Point mutations in a minibinder designed against a bacterial DUF3052 domain-containing protein

The target is a bacterial DUF3052 domain-containing protein, or possibly one domain of it: MSDTLRDKLGIKAGMRLYWHDMPAAIKAELEDVDEVTTIVHDPELANFFHYFVTTKHQVQLLAEKFQHLKGPHQILWVSWPHNTAKIHSDITEQDLRDALLPIGLVDTKSCSISDTYSGLKFIWRKGV

The starting design is a 63-residue minibinder: GDDEPNFFTQGSFDDYVETIMKRMPDKDFGRALYRLVKAKVEDPEEAINLYLELYEKRMGPLQ

The two are predicted to dock like this:
């Protein structure tokens, strides 16, 4: 018996959640989170973020945008296709670190999000 | 001040240590550091940051 996706992601009551390009199947697994959280459509209102990316260019754009969203206690999940997925992608886990560690993030958890997507969790390092 | 809720848990710190130790050549250092920080710092976010600071002093910048 595996943990639910909500538990894997660390979603907690009271969070303000922002989804970027989240696939419908994954949104369906998270359908019940809005009972205790708020899904927001403006990322400046969020303290929990989950971005889906398939290209290195999208990772670069994420890094550029997210450094301007910095706030306290934020959690950023970034997901990209598994090697075995039927989605063309040029991203590796290290490509995420190469783009995101320089802006002041640090990865704190790696896991499978679904049969199709891997995920890597980031937080802001203190004093950046 | 900081009026945002802090949602980090001890699980957050444990996950972080497991993540960084995958890339750490000195596992004994990693485990000793975990025990030291866990014993001294109750707040998980502070624990992650202290661990990172001490790790980088020994090992150089995180890659």
């Amino acid at each position: 018996m595996s943990d639910t996706l909500r538990d894997k992601l660390g979603i907690k009551a009271g969070m303000r959640l922002y989804w970027h390009d989240m696939p419908a199947a994954i949104k369906a697994e998270l359908e019940d989170v809005d009972e205790v959280t708020t899904i927001v459509h403006d990322p400046e209102l969020a303290n929990f973020f989950h971005y889906f990316v398939t290209t290195k260019h999208q990772v670069q754009l994420l890094a550029e945008k997210f450094q301007h969203l910095k706030g306290p206690h934020q959690i950023l999940w970034v997901s990209w296709p598994h090697n075995t997925a039927k989605i063309h992608s040029d991203i590796t886990e290290q490509d995420l670190r190469d783009a995101l560690l320089p802006i002041g993030l640090v990865d704190t958890k790696s896991c499978s999000i679904s049969d199709t997507y891997s995920g890597l969790k980031f937080i802001w390092r203190k004093g950046v | 001040g900081d009026d945002e809720p802090n949602f980090f848990t001890q699980g957050s710190f444990d996950d972080y240590v497991e993540t960084i130790m995958k890339r750490m050549p000195d596992k004994d250092f990693g485990r000793a550091l975990y025990r030291l920080v866990k014993a001294k710092v109750e707040d998980p976010e502070e624990a992650i940051n202290l661990y990172l600071e001490l790790y980088e002093k020994r090992m150089g910048p995180l890659q």

All structures and binding outcomes described here come from computational predictions of the complex, and none has been measured.

The first candidate carries F7S, with the starting design as the reference. Binder Phe7 lies in a loop and packs against target Lys12, Gly14 and Met15. Predicted affinity decreases sharply, and the binder has no reliable placement on the target. Serine is small and polar, so it probably cannot cover the surface that the phenyl ring does.

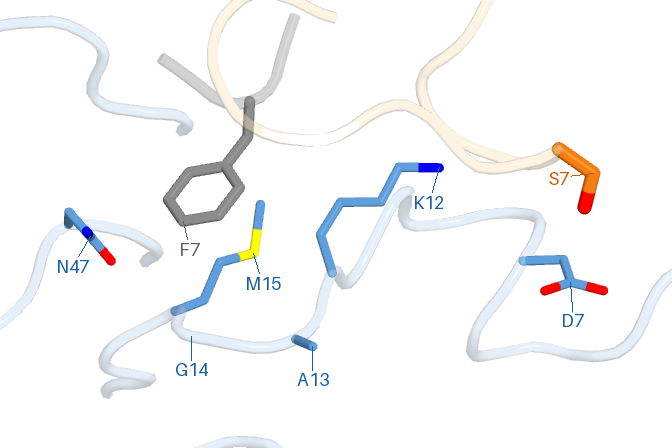
Close-up of F7S overlaid on the reference pose near target Lys12, Gly14 and Met15, with the old side chain gray, the new one orange and target residues blue. Throughout, dashed lines are the polar contacts of just the one model drawn; the description keeps to bonds found in a majority of the models.

K22R changes a lysine in the binder's first helix that has no consistent contact with the target. Computed binding goes up substantially, and this candidate becomes the reference. Arg22 only grazes target Ser110. Its broad guanidinium group offers more hydrogen-bond donors than the lysine amine, but so light a contact does not account for the size of the gain.

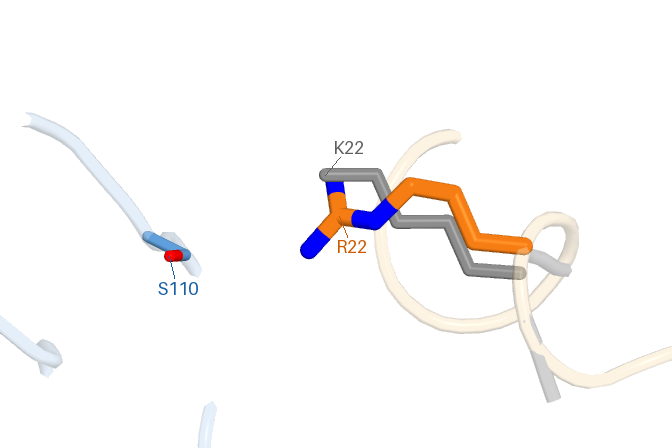
Close-up of K22R with target Ser110.

T9D replaces binder Thr9, a loop residue that makes no lasting contact with the target. Predicted affinity is essentially unchanged, and the mutation is not kept. Asp9 forms a salt bridge with target Lys12, while binder Tyr16 loses the packing against target Val106 that it has in the reference. These changes may cancel, or the charge pair may gain little over leaving both groups in water.

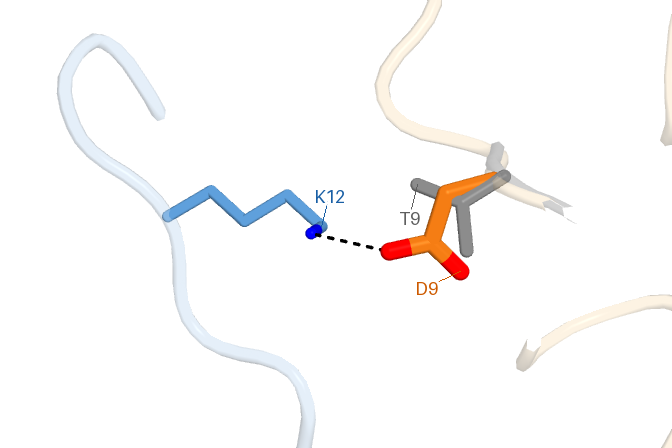
Close-up of T9D with target Lys12.

In the binder's second helix, D28E lengthens an acidic side chain that does not regularly touch the target. The mutation is expected to hurt considerably, and the position of the binder becomes uncertain. The charge is conserved and no direct contact is at stake, so the interface offers no explanation.

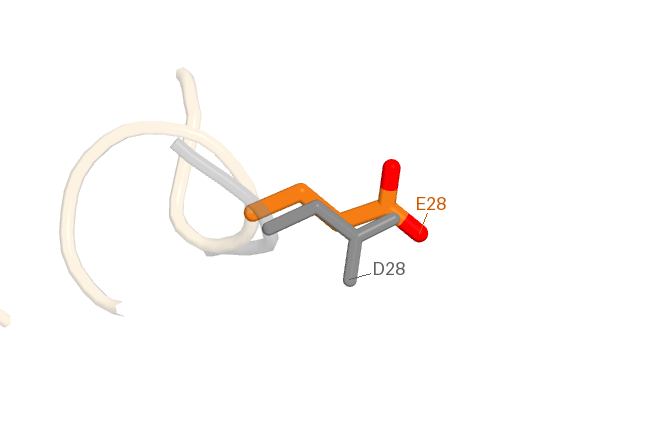
Close-up of D28E overlaid on the reference pose, with no target residue near enough to draw.

E42D shortens an acidic side chain in the loop before the binder's third helix, where Glu42 has no stable target contact. Computed binding goes down steeply, and no dependable complex is obtained. An effect on the binder's own loop is possible, but the contacts do not reveal a cause.

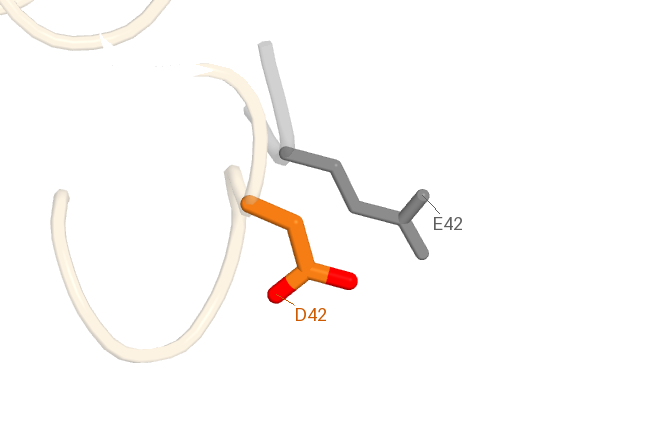
Close-up of E42D, with no target residue near enough to draw.

F7Y adds a hydroxyl to the binder ring that rests on target Lys12, Gly14 and Met15. A large decrease in predicted affinity follows, with no well-defined binding mode. Together with the serine result, this suggests that the site needs both the bulk and the nonpolar character of phenylalanine. The hydroxyl may crowd the target or lack a hydrogen-bond partner.

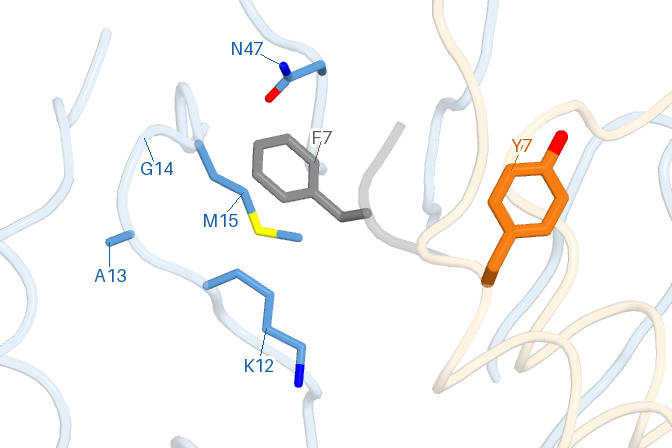
Close-up of F7Y overlaid on the reference pose near target Lys12, Gly14 and Met15.

F8Y makes the same substitution at the next loop position, where binder Phe8 packs against target His73, Ile75 and Ile123. Predicted affinity decreases markedly, and the model cannot place the binder with confidence. The two isoleucine side chains provide a hydrocarbon surface with nothing to accept or donate a hydrogen bond, which probably makes a hydroxyl costly to bury there.

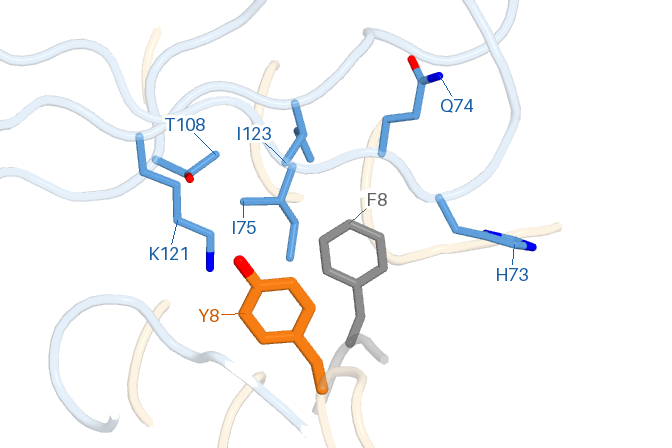
Close-up of F8Y overlaid on the reference pose near target His73, Ile75 and Ile123.

P5E alters a proline in the same binder loop that lightly brushes target Asn47 and His73. Computed binding goes down by a wide margin, leaving the arrangement of the complex in doubt. Such slight contacts are unlikely to be the whole reason. Proline restricts the backbone, and it may hold the loop in a shape that presents Phe7 and Phe8 to the target.

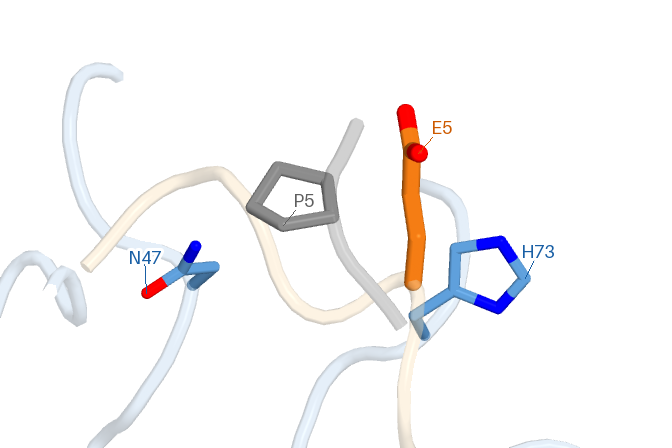
Close-up of P5E overlaid on the reference pose near target Asn47 and His73.

Near the binder's C-terminus, L62Y replaces a leucine that packs against target Leu101 and Val106. This mutation is expected to hurt badly, and it yields no trustworthy bound structure. A branched aliphatic side chain appears to match this hydrophobic patch, whereas the longer, flat tyrosine with its polar tip may not fit.

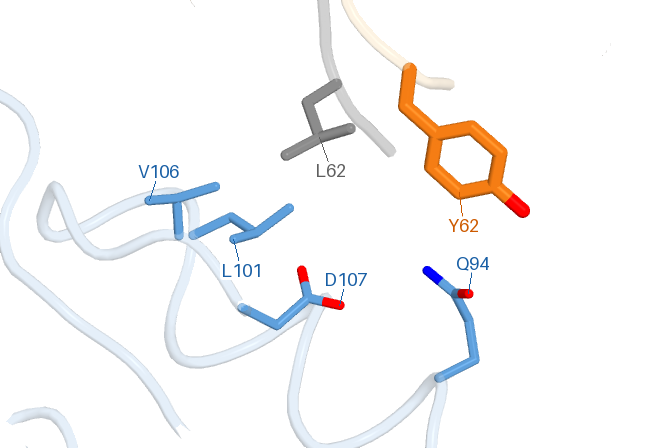
Close-up of L62Y overlaid on the reference pose near target Gln94, Leu101 and Val106.

R22L exchanges the binder arginine that grazes target Ser110 for a shorter, nonpolar residue. Predicted affinity decreases greatly. Leu22 makes no consistent target contact, the binder shifts its position, and binder Tyr16 comes away from target Val106. Since lysine also does less well here, positive charge alone seems insufficient, and the reach or guanidinium group of arginine may be what matters.

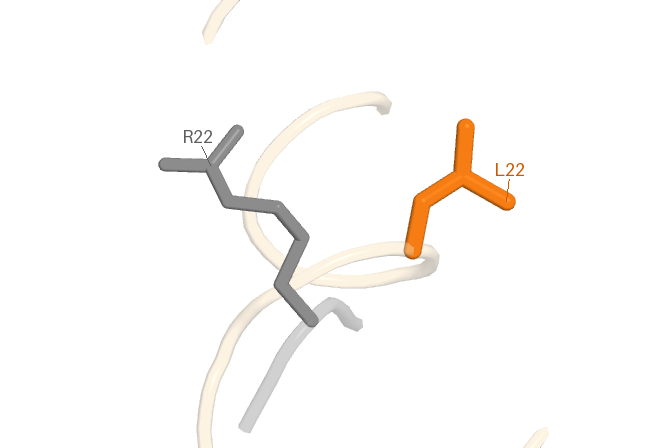
Close-up of R22L with the earlier binder overlaid on the new pose and no target residue near enough to draw.

K57A trims a lysine in the binder's third helix that has no steady partner on the target. Computed binding goes down heavily, and the docking becomes unreliable. Alanine generally suits helices and no interface contact is directly removed, so the result remains unexplained.

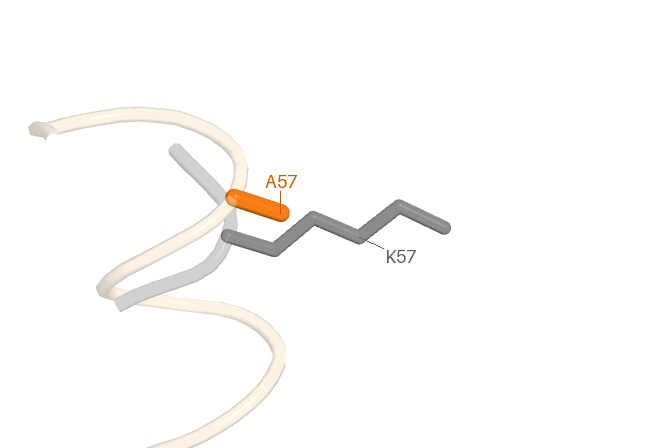
Close-up of K57A overlaid on the reference pose, with no target residue near enough to draw.

N49T lies earlier in that helix, where binder Asn49 packs against target Lys126 and hydrogen-bonds to its backbone. The result is a pronounced decrease in predicted affinity, without a credible pose. Threonine is polar but shorter, so it probably cannot reach the same backbone group. Its branching close to the main chain is also poorly suited to a helix.

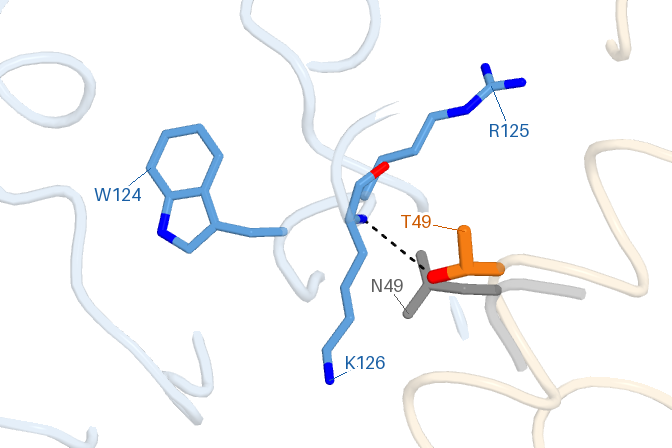
Close-up of N49T with target Trp124, Arg125 and Lys126.

E46I, one helical turn before Asn49, replaces a binder glutamate that makes only glancing contact with target Lys126. The change is expected to hurt severely, and the binder's location is left unresolved. Glutamate may supply a loose electrostatic attraction to the basic Arg125 and Lys126 segment of the target, which isoleucine cannot provide.

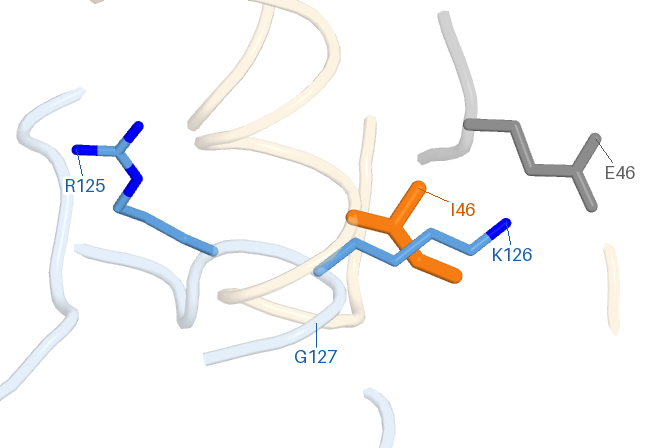
Close-up of E46I overlaid on the reference pose near target Arg125, Lys126 and Gly127.

At the binder's N-terminal end, D2E extends an aspartate that packs against target Pro72. Computed binding goes down strongly. Glu2 holds no regular contact with the target, binder Phe8 loses its packing against target Ile75, and binder Tyr16 loses its packing against target Val106. With the charge unchanged, the likely cause is that the longer, more flexible side chain seats less well beside Pro72.

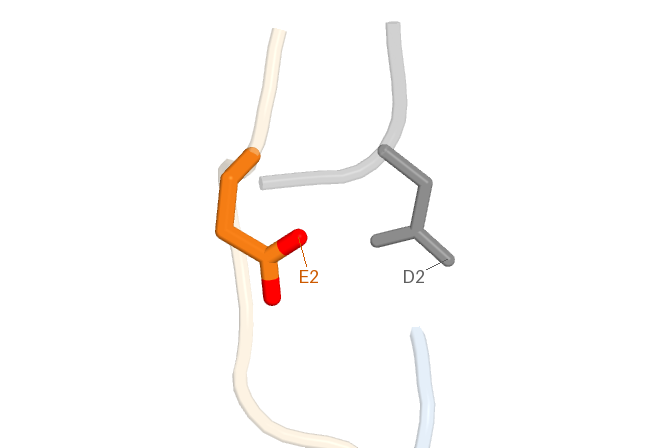
Close-up of D2E with the earlier binder overlaid on the new pose and no target residue near enough to draw.

F8M puts a flexible, nonpolar chain in place of the binder ring that contacts target His73, Ile75 and Ile123. Predicted affinity decreases steeply, and no convincing placement emerges. Methionine keeps the hydrophobicity and tyrosine keeps the ring, yet both fare poorly, which suggests that this site prefers a side chain that is both rigidly aromatic and nonpolar.

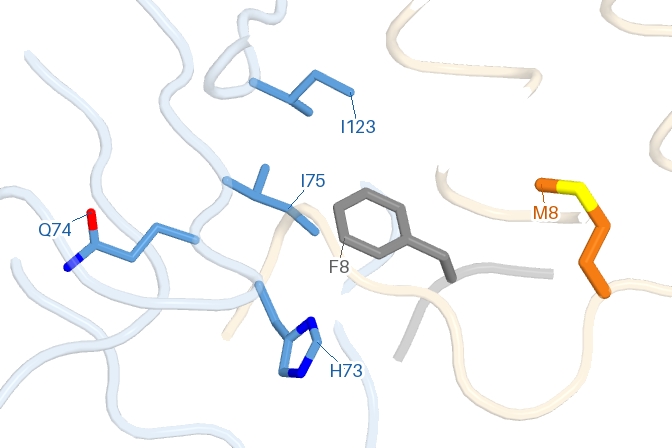
Close-up of F8M overlaid on the reference pose near target His73, Ile75 and Ile123.

Y16F removes the hydroxyl from a tyrosine in the binder's first helix that packs against target Val106 and Thr108. Computed binding clearly goes up, and this candidate becomes the reference. Phe16 still packs against Thr108, though no longer against Val106, and its backbone hydrogen-bonds to that of Thr108, as Tyr16 does in the starting design. The hydroxyl has no evident hydrogen-bond partner on the target, so removing it may lower the cost of burying the ring.

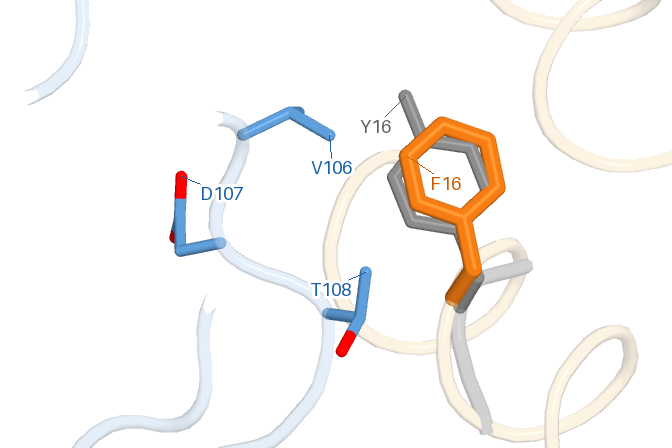
Close-up of Y16F with target Val106, Asp107 and Thr108.

The best design overall carries Y16F/K22R. Its predicted affinity is far higher than that of the starting design, and its interface is modelled with confidence. Its sequence is: GDDEPNFFTQGSFDDFVETIMRRMPDKDFGRALYRLVKAKVEDPEEAINLYLELYEKRMGPLQ

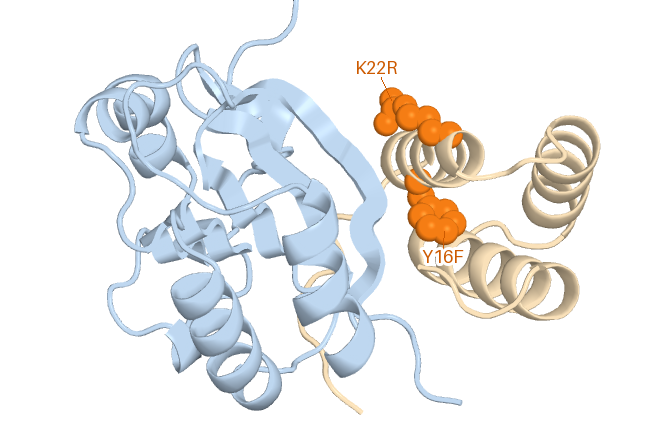
The whole final complex, with the target pale blue, the binder pale orange and the side chains changed by Y16F/K22R shown as orange spheres.

Against this target, the predictions favor phenylalanine at three binder positions: Phe7 on target Lys12, Gly14 and Met15, Phe8 on His73 and Ile123, and Phe16 on Thr108. Tyrosine is less favorable at each, and neither serine at position 7 nor methionine at position 8 is an adequate substitute. They also favor an aliphatic Leu62 beside target Leu101 and, among the polar residues, the short Asp2 at target Pro72 and the Asn49 amide at the backbone of target Lys126. Arginine is the best residue tried at binder position 22, although it is not among the firm contacts of the final model.

Other modelled contacts persist but are not tested by mutation. Binder Glu4, Arg23 and Glu56 form salt bridges with target Arg16, Asp107 and Arg125, respectively. Binder Thr19 hydrogen-bonds to the backbone of target Thr108, and binder Glu45 to target His73. Binder Ile48 packs against target Ile123, and binder Leu52 against target Val106 and Arg125.

The predictions argue against adding hydroxyls to the interface rings, enlarging Leu62 to tyrosine, or putting nonpolar residues at binder positions 22 and 46, and they give no reward for an extra salt bridge to target Lys12. They also favor retaining binder Pro5, Asp28, Glu42 and Lys57, where little or no contact with the target does not mean that a substitution is tolerated.